# Substitutions in a minibinder against a Dolichocephalovirinae SprT-like protein

The surface this binder covers is part helix and part loop. The helices present a tryptophan, a leucine and a tyrosine, a glycine-containing loop offers exposed backbone, and several arginines are spread across the site. The target is an SprT-like domain-containing protein from Dolichocephalovirinae, and the binder is a helical minibinder of 78 residues.

Target sequence: MSIKERDSQRSKLYKAEGVLRSRAARLETVPDIERFIAKVIARAPIQERYGRWLRTPIKVKDGRGRSNAGGHERYITMPLWSRTDHIVLHELAHTLTRRKHGLDVAGHGWQYAAIYLDLVWFGMGREAHDVLKASFKAGKVRFAEPRKRAPLTDEAKAVLAGRLKTARDARLAA

Starting binder: DDEEREIQDIIEDIAMNFKAGNSQDKGREMIENMSRHLERRVLKAAVRRFLKNVPEGTPEQREVLREYLRRADAADAQ

Modelled complex:
């Protein structure tokens, strides 16, 4: 039995992604949103990284009356207020996170944030990606797999010990 | 022009939320999600116009909108 990971960076991610708002382009209709998604997912790097999880179509639904835009495993819902490219990418990142990582990971964890950065690059361009990434860093949003601290190698320990010995020898010579 | 259209989109989404019979909690969730992504000035304008001109929603549903305006007005006064 797997344990669902806490969504501890949700608020930080929502705050940090606000930097995209001024760069957002409106998508007028459900077909416009569908064409935008098709364009993004057709990009070679997206297919290389995520193509396995893009074989099943992603439907775009109206979403009027719903509490939020939503990125589900098989469909995305887009209320009228939410129909901009960056919100579409936010929801598409949810779809891909669910397909690739399952439902036990945090909804806005590092897996989600990494996918979102990729999608923003190819959906909104490099500058938007760079702005979002800098905002994630400033807001302490994790977007890379956690790295375990490597123990010091024997060589590194020897170098450090040599530095301490050299400093001691210098003091005694004085 | 673009702002007027954004206001009308917000108004239509609120009307559809109420028409669907959604609870106050769903309405609060909708407003919170909108507030994360929309300028406060624009959302306030849309909510005020809804309350003035659009009869949709039960008293309980509509109270969610007045709650938001009180909160947003307080935030603007800071």
């Amino acid at each position: 039995m797997s344990i669902k990971e806490r969504d501890s960076q949700r608020s930080k991610l929502y705050k940090a992604e606000g930097v995209l708002r001024s760069r957002a382009a409106r998508l007028e209709t459900v077909p416009d949103i569908e064409r935008f998604i098709a364009k993004v997912i057709a990009r070679a790097p997206i297919q290389e990284r995520y193509g396995r999880w893009l074989r099943t179509p992603i439907k775009v639904k109206d979403g009027r009356g719903r509490s939020n835009a939503g990125g589900h495993e098989r469909y995305i819902t887009m209320p009228l207020w939410s129909r901009t490219d960056h919100i579409v990418l936010h929801e598409l990142a949810h779809t891909l996170t669910r397909r690739k990582h399952g439902l036990d990971v945090a909804g806005h964890g590092w897996q989600y944030a990494a996918i979102y950065l990729d999608l923003v690059w190819f959906g909104m361009g490099r500058e938007a990606h760079d702005v979002l990434k800098a905002s994630f860093k400033a807001g302490k949003v994790r977007f890379a797999e956690p790295r375990k601290r490597a123990p010091l190698t024997d060589e590194a320990k020897a170098v450090l010990a040599g530095r301490l010995k050299t400093a001691r020898d210098a003091r005694l010579a004085a | 022009d673009d702002e007027e259209r954004e206001i009308q989109d917000i108004i239509e989404d609120i009307a559809m939320n109420f028409k669907a019979g959604n609870s106050q909690d769903k309405g609060r969730e909708m407003i919170e999600n909108m507030s994360r992504h929309l300028e406060r000035r624009v959302l306030k304008a849309a909510v005020r116009r809804f309350l003035k001109n659009v009869p949709e929603g039960t008293p309980e549903q509509r109270e969610v909108l007045r709650e938001y305006l009180r909160r947003a007005d307080a935030a603007d006064a800071q």

Nothing here comes from experiment: every structure and every effect on binding is a prediction.

At the start, the binder's first helix lies against target P79, L80 and W81 and forms salt bridges with target R26, E28 and R64. Its second helix runs past target S67, N68 and W81 toward R10, Y14 and R21. Each mutant is built on the running best and compared with it.

## 1. M16A

Binder M16, in the first helix, rests against target R64. When it is cut back to alanine, computed binding goes up, and M16A is carried forward. The alanine only grazes target R64 and G65, and binder N17 stops packing against G65. The contacts do not explain the gain, though a long side chain may be awkward to accommodate beside this loop.

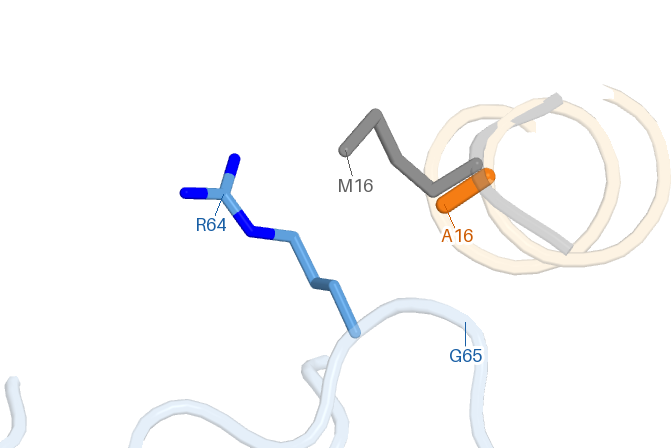
M16A beside target R64 and G65, with the old side chain in gray, the new one in orange and target residues in blue. Here and below, any dashes link polar atoms that lie close in one sampled model; the discussion ignores those that don't recur across predictions.

## 2. N33S

In the second helix, binder N33 lies against target N68 and W81. Serine here is predicted to be neutral, so the running best keeps its asparagine. The serine touches both residues and hydrogen bonds to N68, which suggests that a smaller polar group can do much the same job.

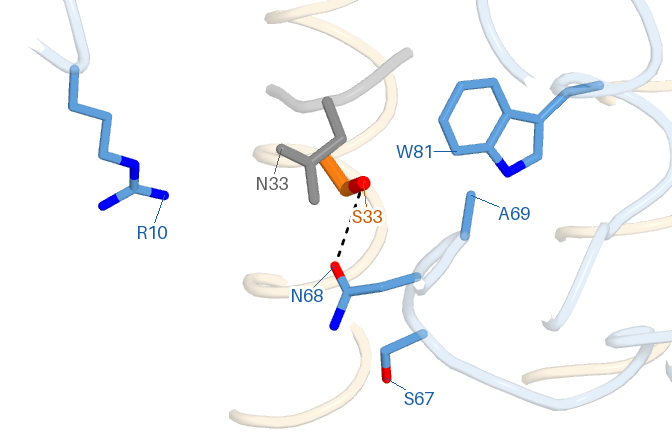
N33S with target R10, S67, N68, A69 and W81.

## 3. D13E/R36Q

Binder D13, in the first helix, nestles against target P79, L80 and W81 and hydrogen bonds to the backbone of the latter two. Binder R36, in the second, touches target Y14 near the like charge of R10. With both replaced, predicted affinity decreases sharply.

Glutamate touches target S67, P79 and W81 but loses the backbone bonds, while glutamine stays on Y14 and hydrogen bonds to it. One extra methylene probably puts the carboxylate out of register, although this pair cannot assign the blame.

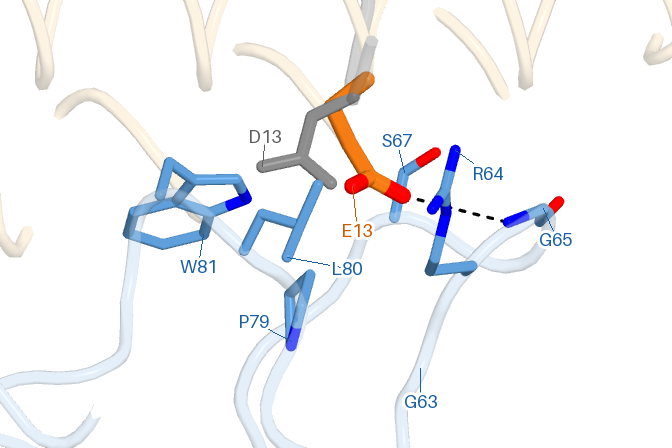
D13E among target R64, G65, S67, P79, L80 and W81.

## 4. D13L

Here binder D13 alone changes, trading the carboxylate that bonds to the backbone of target L80 and W81 for a hydrocarbon of similar shape. By the model, the mutant is far less likely to bind. It cannot be placed reliably on the target, so there are no new contacts to read. Leucine's side chain accepts no hydrogen bonds, which points to those bonds as an anchor for the helix.

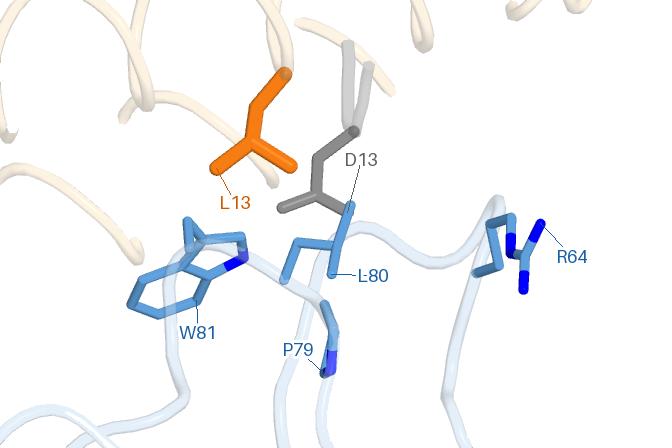
D13L shown with target R64, P79, L80 and W81.

## 5. N33M/L38I

Binder N33 contacts target N68 and W81, and binder L38, in the loop after the second helix, also leans on W81. Computed binding holds about level, and neither substitution is kept. Both new side chains retain their partners and methionine also reaches target Y14, but binder H37 loses its contacts with target Y14 and R21. The gains and losses may simply cancel.

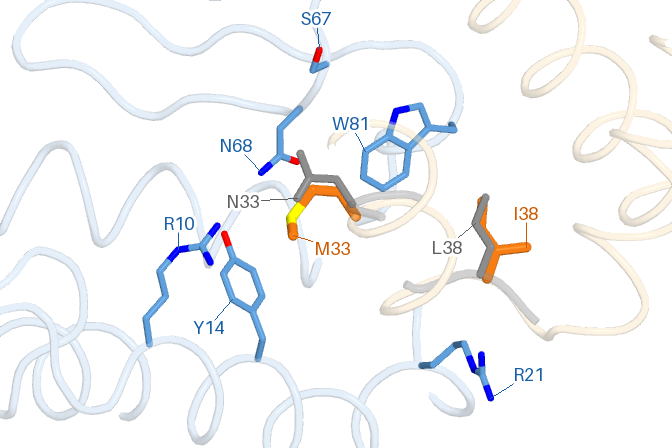
N33M/L38I with target Y14, R21, N68 and W81.

## 6. D9W/D13Q

Binder D9 pairs with target R26 and touches L80, one helical turn from binder D13 and its bonds to the target backbone. Replacing both acids is predicted to be strongly deleterious.

Tryptophan spreads over target R26, L80 and W81 without the salt bridge. Glutamine touches W81 but bonds to the backbone of target S67 instead. The added packing apparently cannot replace the lost polar interactions, though the two substitutions are not separated.

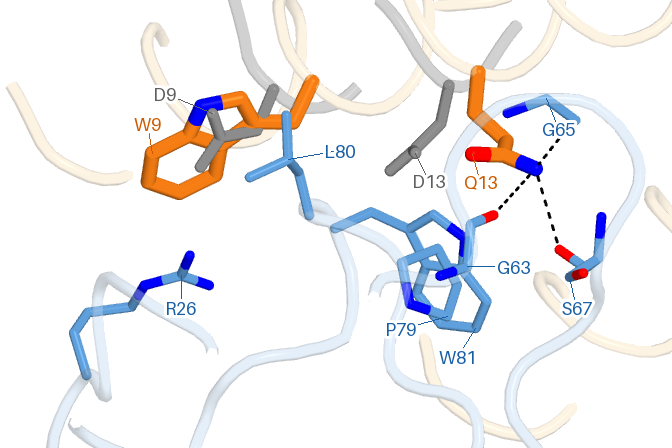
D9W/D13Q with target R26, S67, P79, L80 and W81.

## 7. D2A/E6L

Binder D2 and E6 sit early in the first helix, and neither has a lasting contact with the target. Predicted affinity increases, and both substitutions join M16A in the running best.

Alanine still makes no steady contact, leucine brushes target R26 and W81, and binder R5 is no longer close to the like charge of R26. A little hydrophobic cover or a more stable helix could be responsible, but neither substitution can be credited alone.

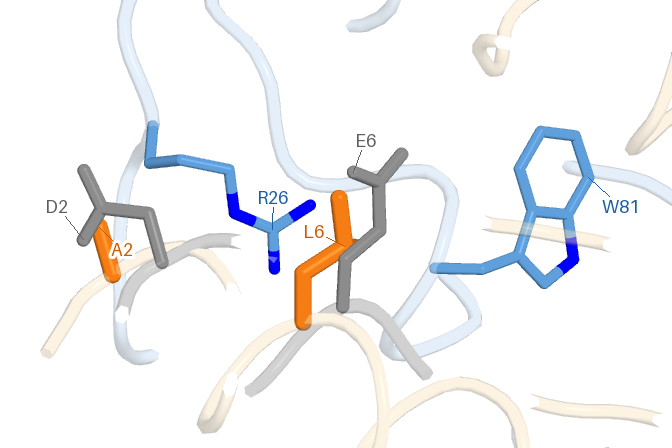
D2A/E6L with target R26 and W81.

## 8. M30Y

Binder M30, in the second helix, lies against target S67. With tyrosine in its place, computed binding goes down steeply. The ring touches both target R66 and S67, but the backbone hydrogen bond between binder K26 and S67 disappears. A rigid aromatic group probably fits against this loop less well than flexible methionine.

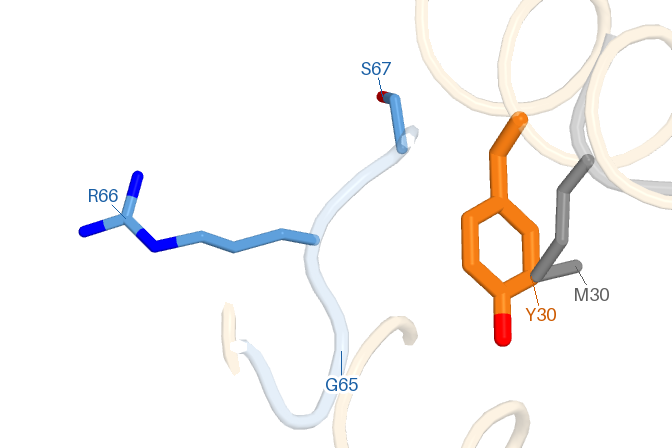
M30Y beside target G65, R66 and S67.

## 9. E12R

From the first helix, binder E12 forms a salt bridge with target R64 and rests against both it and L80. Reversing the charge makes the mutant less likely to bind, by the model. Arginine keeps only the L80 contact, and binder N17 loses its bond to the backbone of target G65. The likely cost is a positive charge brought near R64, perhaps more than the missing bridge itself.

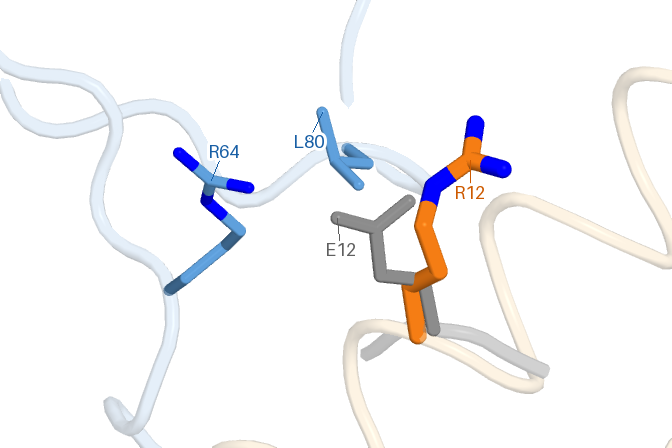
E12R with target R64 and L80.

## 10. D9I/D13V

Two branched hydrophobic residues replace binder D9, the partner of target R26, and binder D13, which holds the backbone of target L80 and W81. Predicted affinity decreases by a wide margin.

Both new side chains touch W81 and isoleucine also meets L80, but the polar bonds are gone, as is the bridge from binder E12 to target R64. New contacts along the second helix do not make up for it. Again, covering this patch seems a poor substitute for bonding to it.

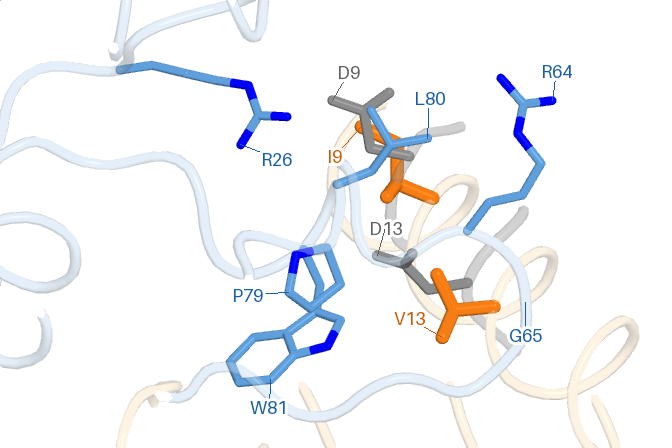
D9I/D13V with target R26, R64, P79, L80 and W81.

## 11. R48E

Binder R48 belongs to the third helix and has no persistent target contact. This charge reversal is predicted to be neutral and is not carried forward. Glutamate finds no partner either, so an acid this far from the site seems to gain little from the target's arginines.

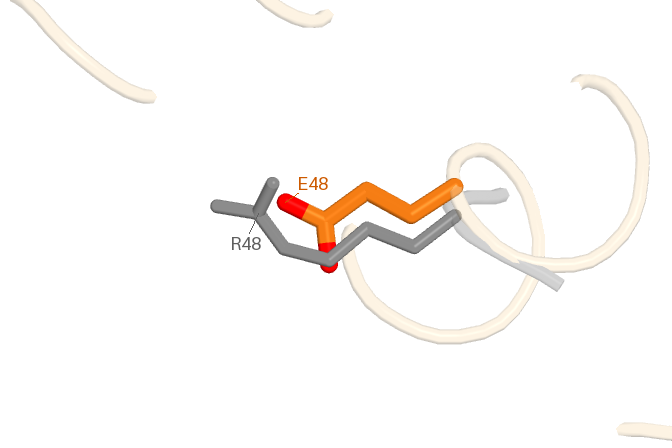
R48E, with no target residue near enough to be drawn.

## 12. E12A/N17F

Binder E12 bridges to target R64, and binder N17, further along the first helix, hydrogen bonds to the backbone of target G65. Computed binding is essentially unchanged, and the running best stands.

Alanine hardly reaches target L80, phenylalanine settles on target R66 and S67, and binder K26 loses its bond to S67. Either the ring's packing offsets the lost polar contacts, or those contacts are worth little.

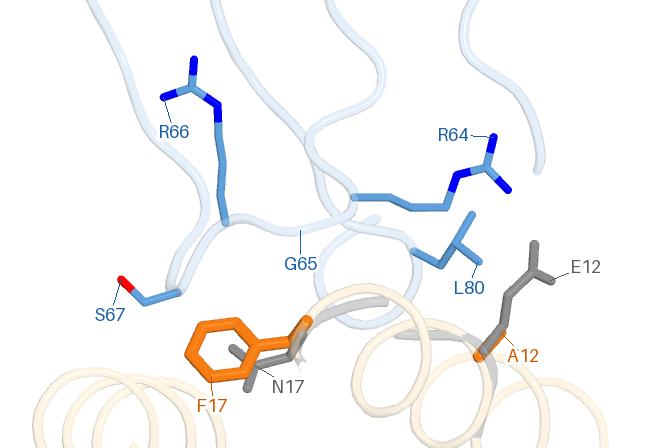
E12A/N17F with target R64, G65, R66, S67 and L80.

## 13. M30Q/M34F

These two binder methionines lie a turn apart on the second helix, M30 against target S67 and M34 against target W81. The model makes the double mutant much less likely to bind.

Each new residue keeps the same partner, while binder N17 loses its bond to target G65 and binder L6 gains packing on W81. These shifts hardly account for so large a drop. Polarity at position 30 or bulk at 34 may upset the fit.

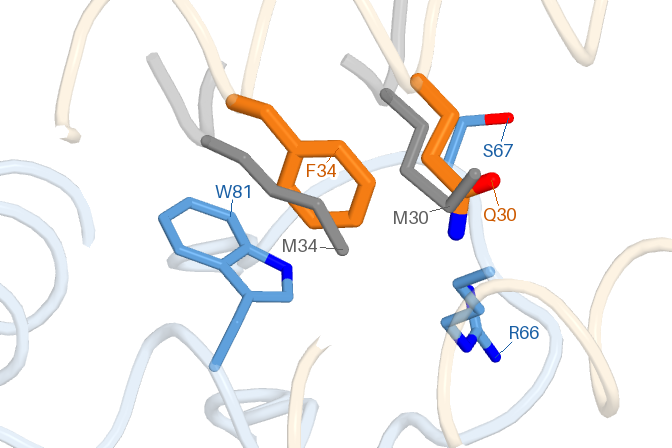
M30Q/M34F with target R66, S67 and W81.

## 14. D13V/R36T

Binder D13 grips the backbone of target L80 and W81, while binder R36 touches target Y14 and makes a backbone hydrogen bond with R21. The combination is predicted to be highly deleterious, and no dependable binding arrangement emerges. The resemblance to D13L suggests that losing the aspartate is enough, leaving the effect of threonine unknown.

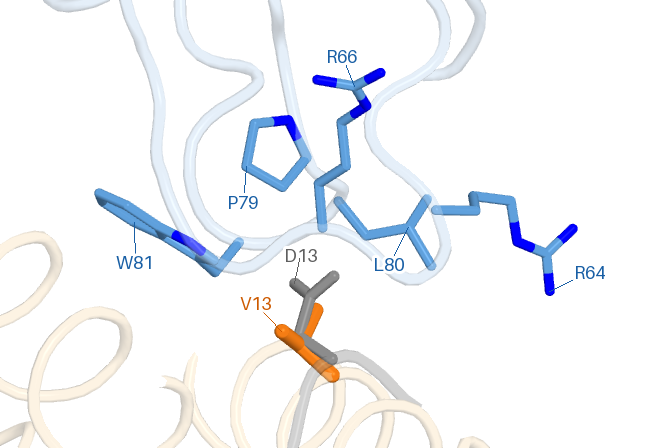
D13V shown with target R64, R66, P79, L80 and W81.

## 15. R36S

Now binder R36 changes by itself. It lies on target Y14, with a backbone hydrogen bond to target R21. Computed binding goes up substantially, and R36S enters the running best.

Serine keeps the Y14 contact and hydrogen bonds to target R10. The pose also adjusts: binder L6 packs against target W81 and binder D13 gains a backbone bond with target S67, while binder E12 gives up its bridge to target R64. A small neutral hydroxyl plausibly suits R10 better than another arginine does. Any similar benefit from glutamine or threonine could have been masked by the accompanying loss of D13.

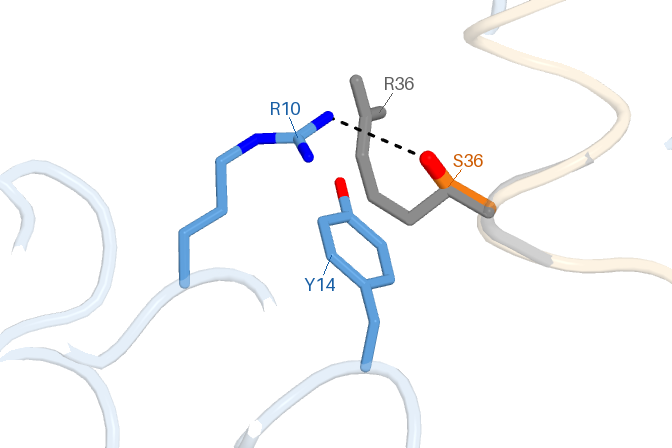
R36S with target R10 and Y14, the old binder superimposed on the new pose.

## 16. R5L

Binder R5, in the first helix, forms a salt bridge with target E28 but also sits near the positive charge of target R26. With leucine, predicted affinity decreases, so the arginine stays. Leucine packs against R26, but the bridge is lost, along with contacts from binder N17 and K26 to target G65 and R66. Pairing with E28 appears to outweigh the nearby repulsion.

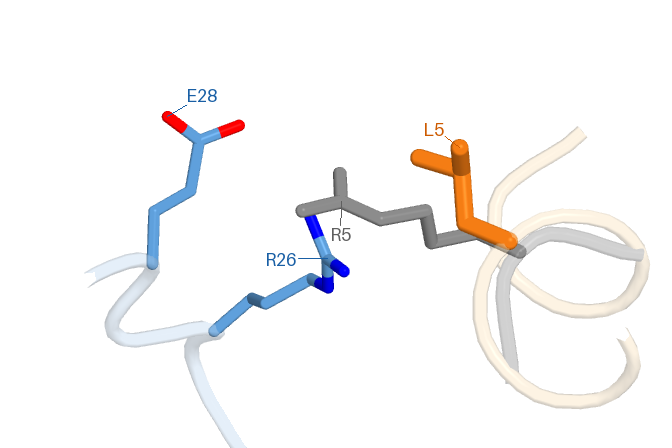
R5L with target R26 and E28.

## 17. I10Y

Binder I10, in the first helix, makes only glancing contact with target W81. Tyrosine is predicted to be severely deleterious and is not kept. Its ring does pack against W81, and binder E12 regains its bridge to target R64, but binder L6 loses W81 and binder D13 loses its bond with target S67. The larger side chain probably crowds an already occupied space and shifts the helix.

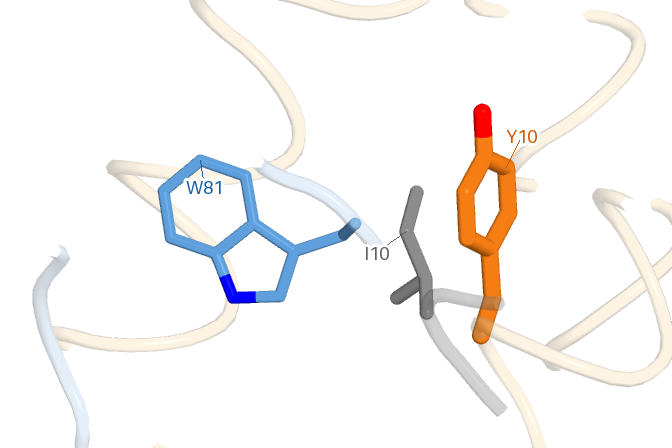
I10Y beside target W81.

## The best design and what the target wants

The best design overall carries D2A/E6L/M16A/R36S. Its predicted binding is far stronger than that of the start, and its interface is modelled with confidence.

Final binder: DAEERLIQDIIEDIAANFKAGNSQDKGREMIENMSSHLERRVLKAAVRRFLKNVPEGTPEQREVLREYLRRADAADAQ

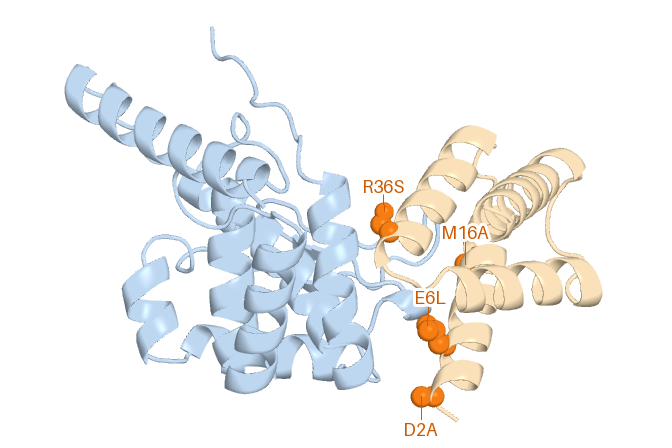
The whole final complex, with the target in pale blue, the binder in pale orange and the side chains that differ from the start as orange spheres.

Above all, the predictions favor aspartate at binder position 13. In the final complex it bonds to the backbone of target L80 and W81 and pairs with target R64, and every mutant that replaces it fares far worse. Binder L6, N33, M34, H37 and L38 surround target W81, with some latitude at positions 33 and 38. Methionine is the safest choice at binder positions 30 and 34, although 34 is changed only as part of a pair.

Around this core, the predictions favor binder R5 opposite target E28, alanine at position 16 near the target's loop, and a small polar serine at position 36 facing target R10 and Y14. Binder D9 is worth keeping opposite target R26, though its contribution is never isolated. They disfavor arginine at binder positions 12 and 36 and a bulky tyrosine at 10 or 30. On this surface, extra packing is not expected to pay if it costs the hydrogen bonds to the backbone of target L80 and W81.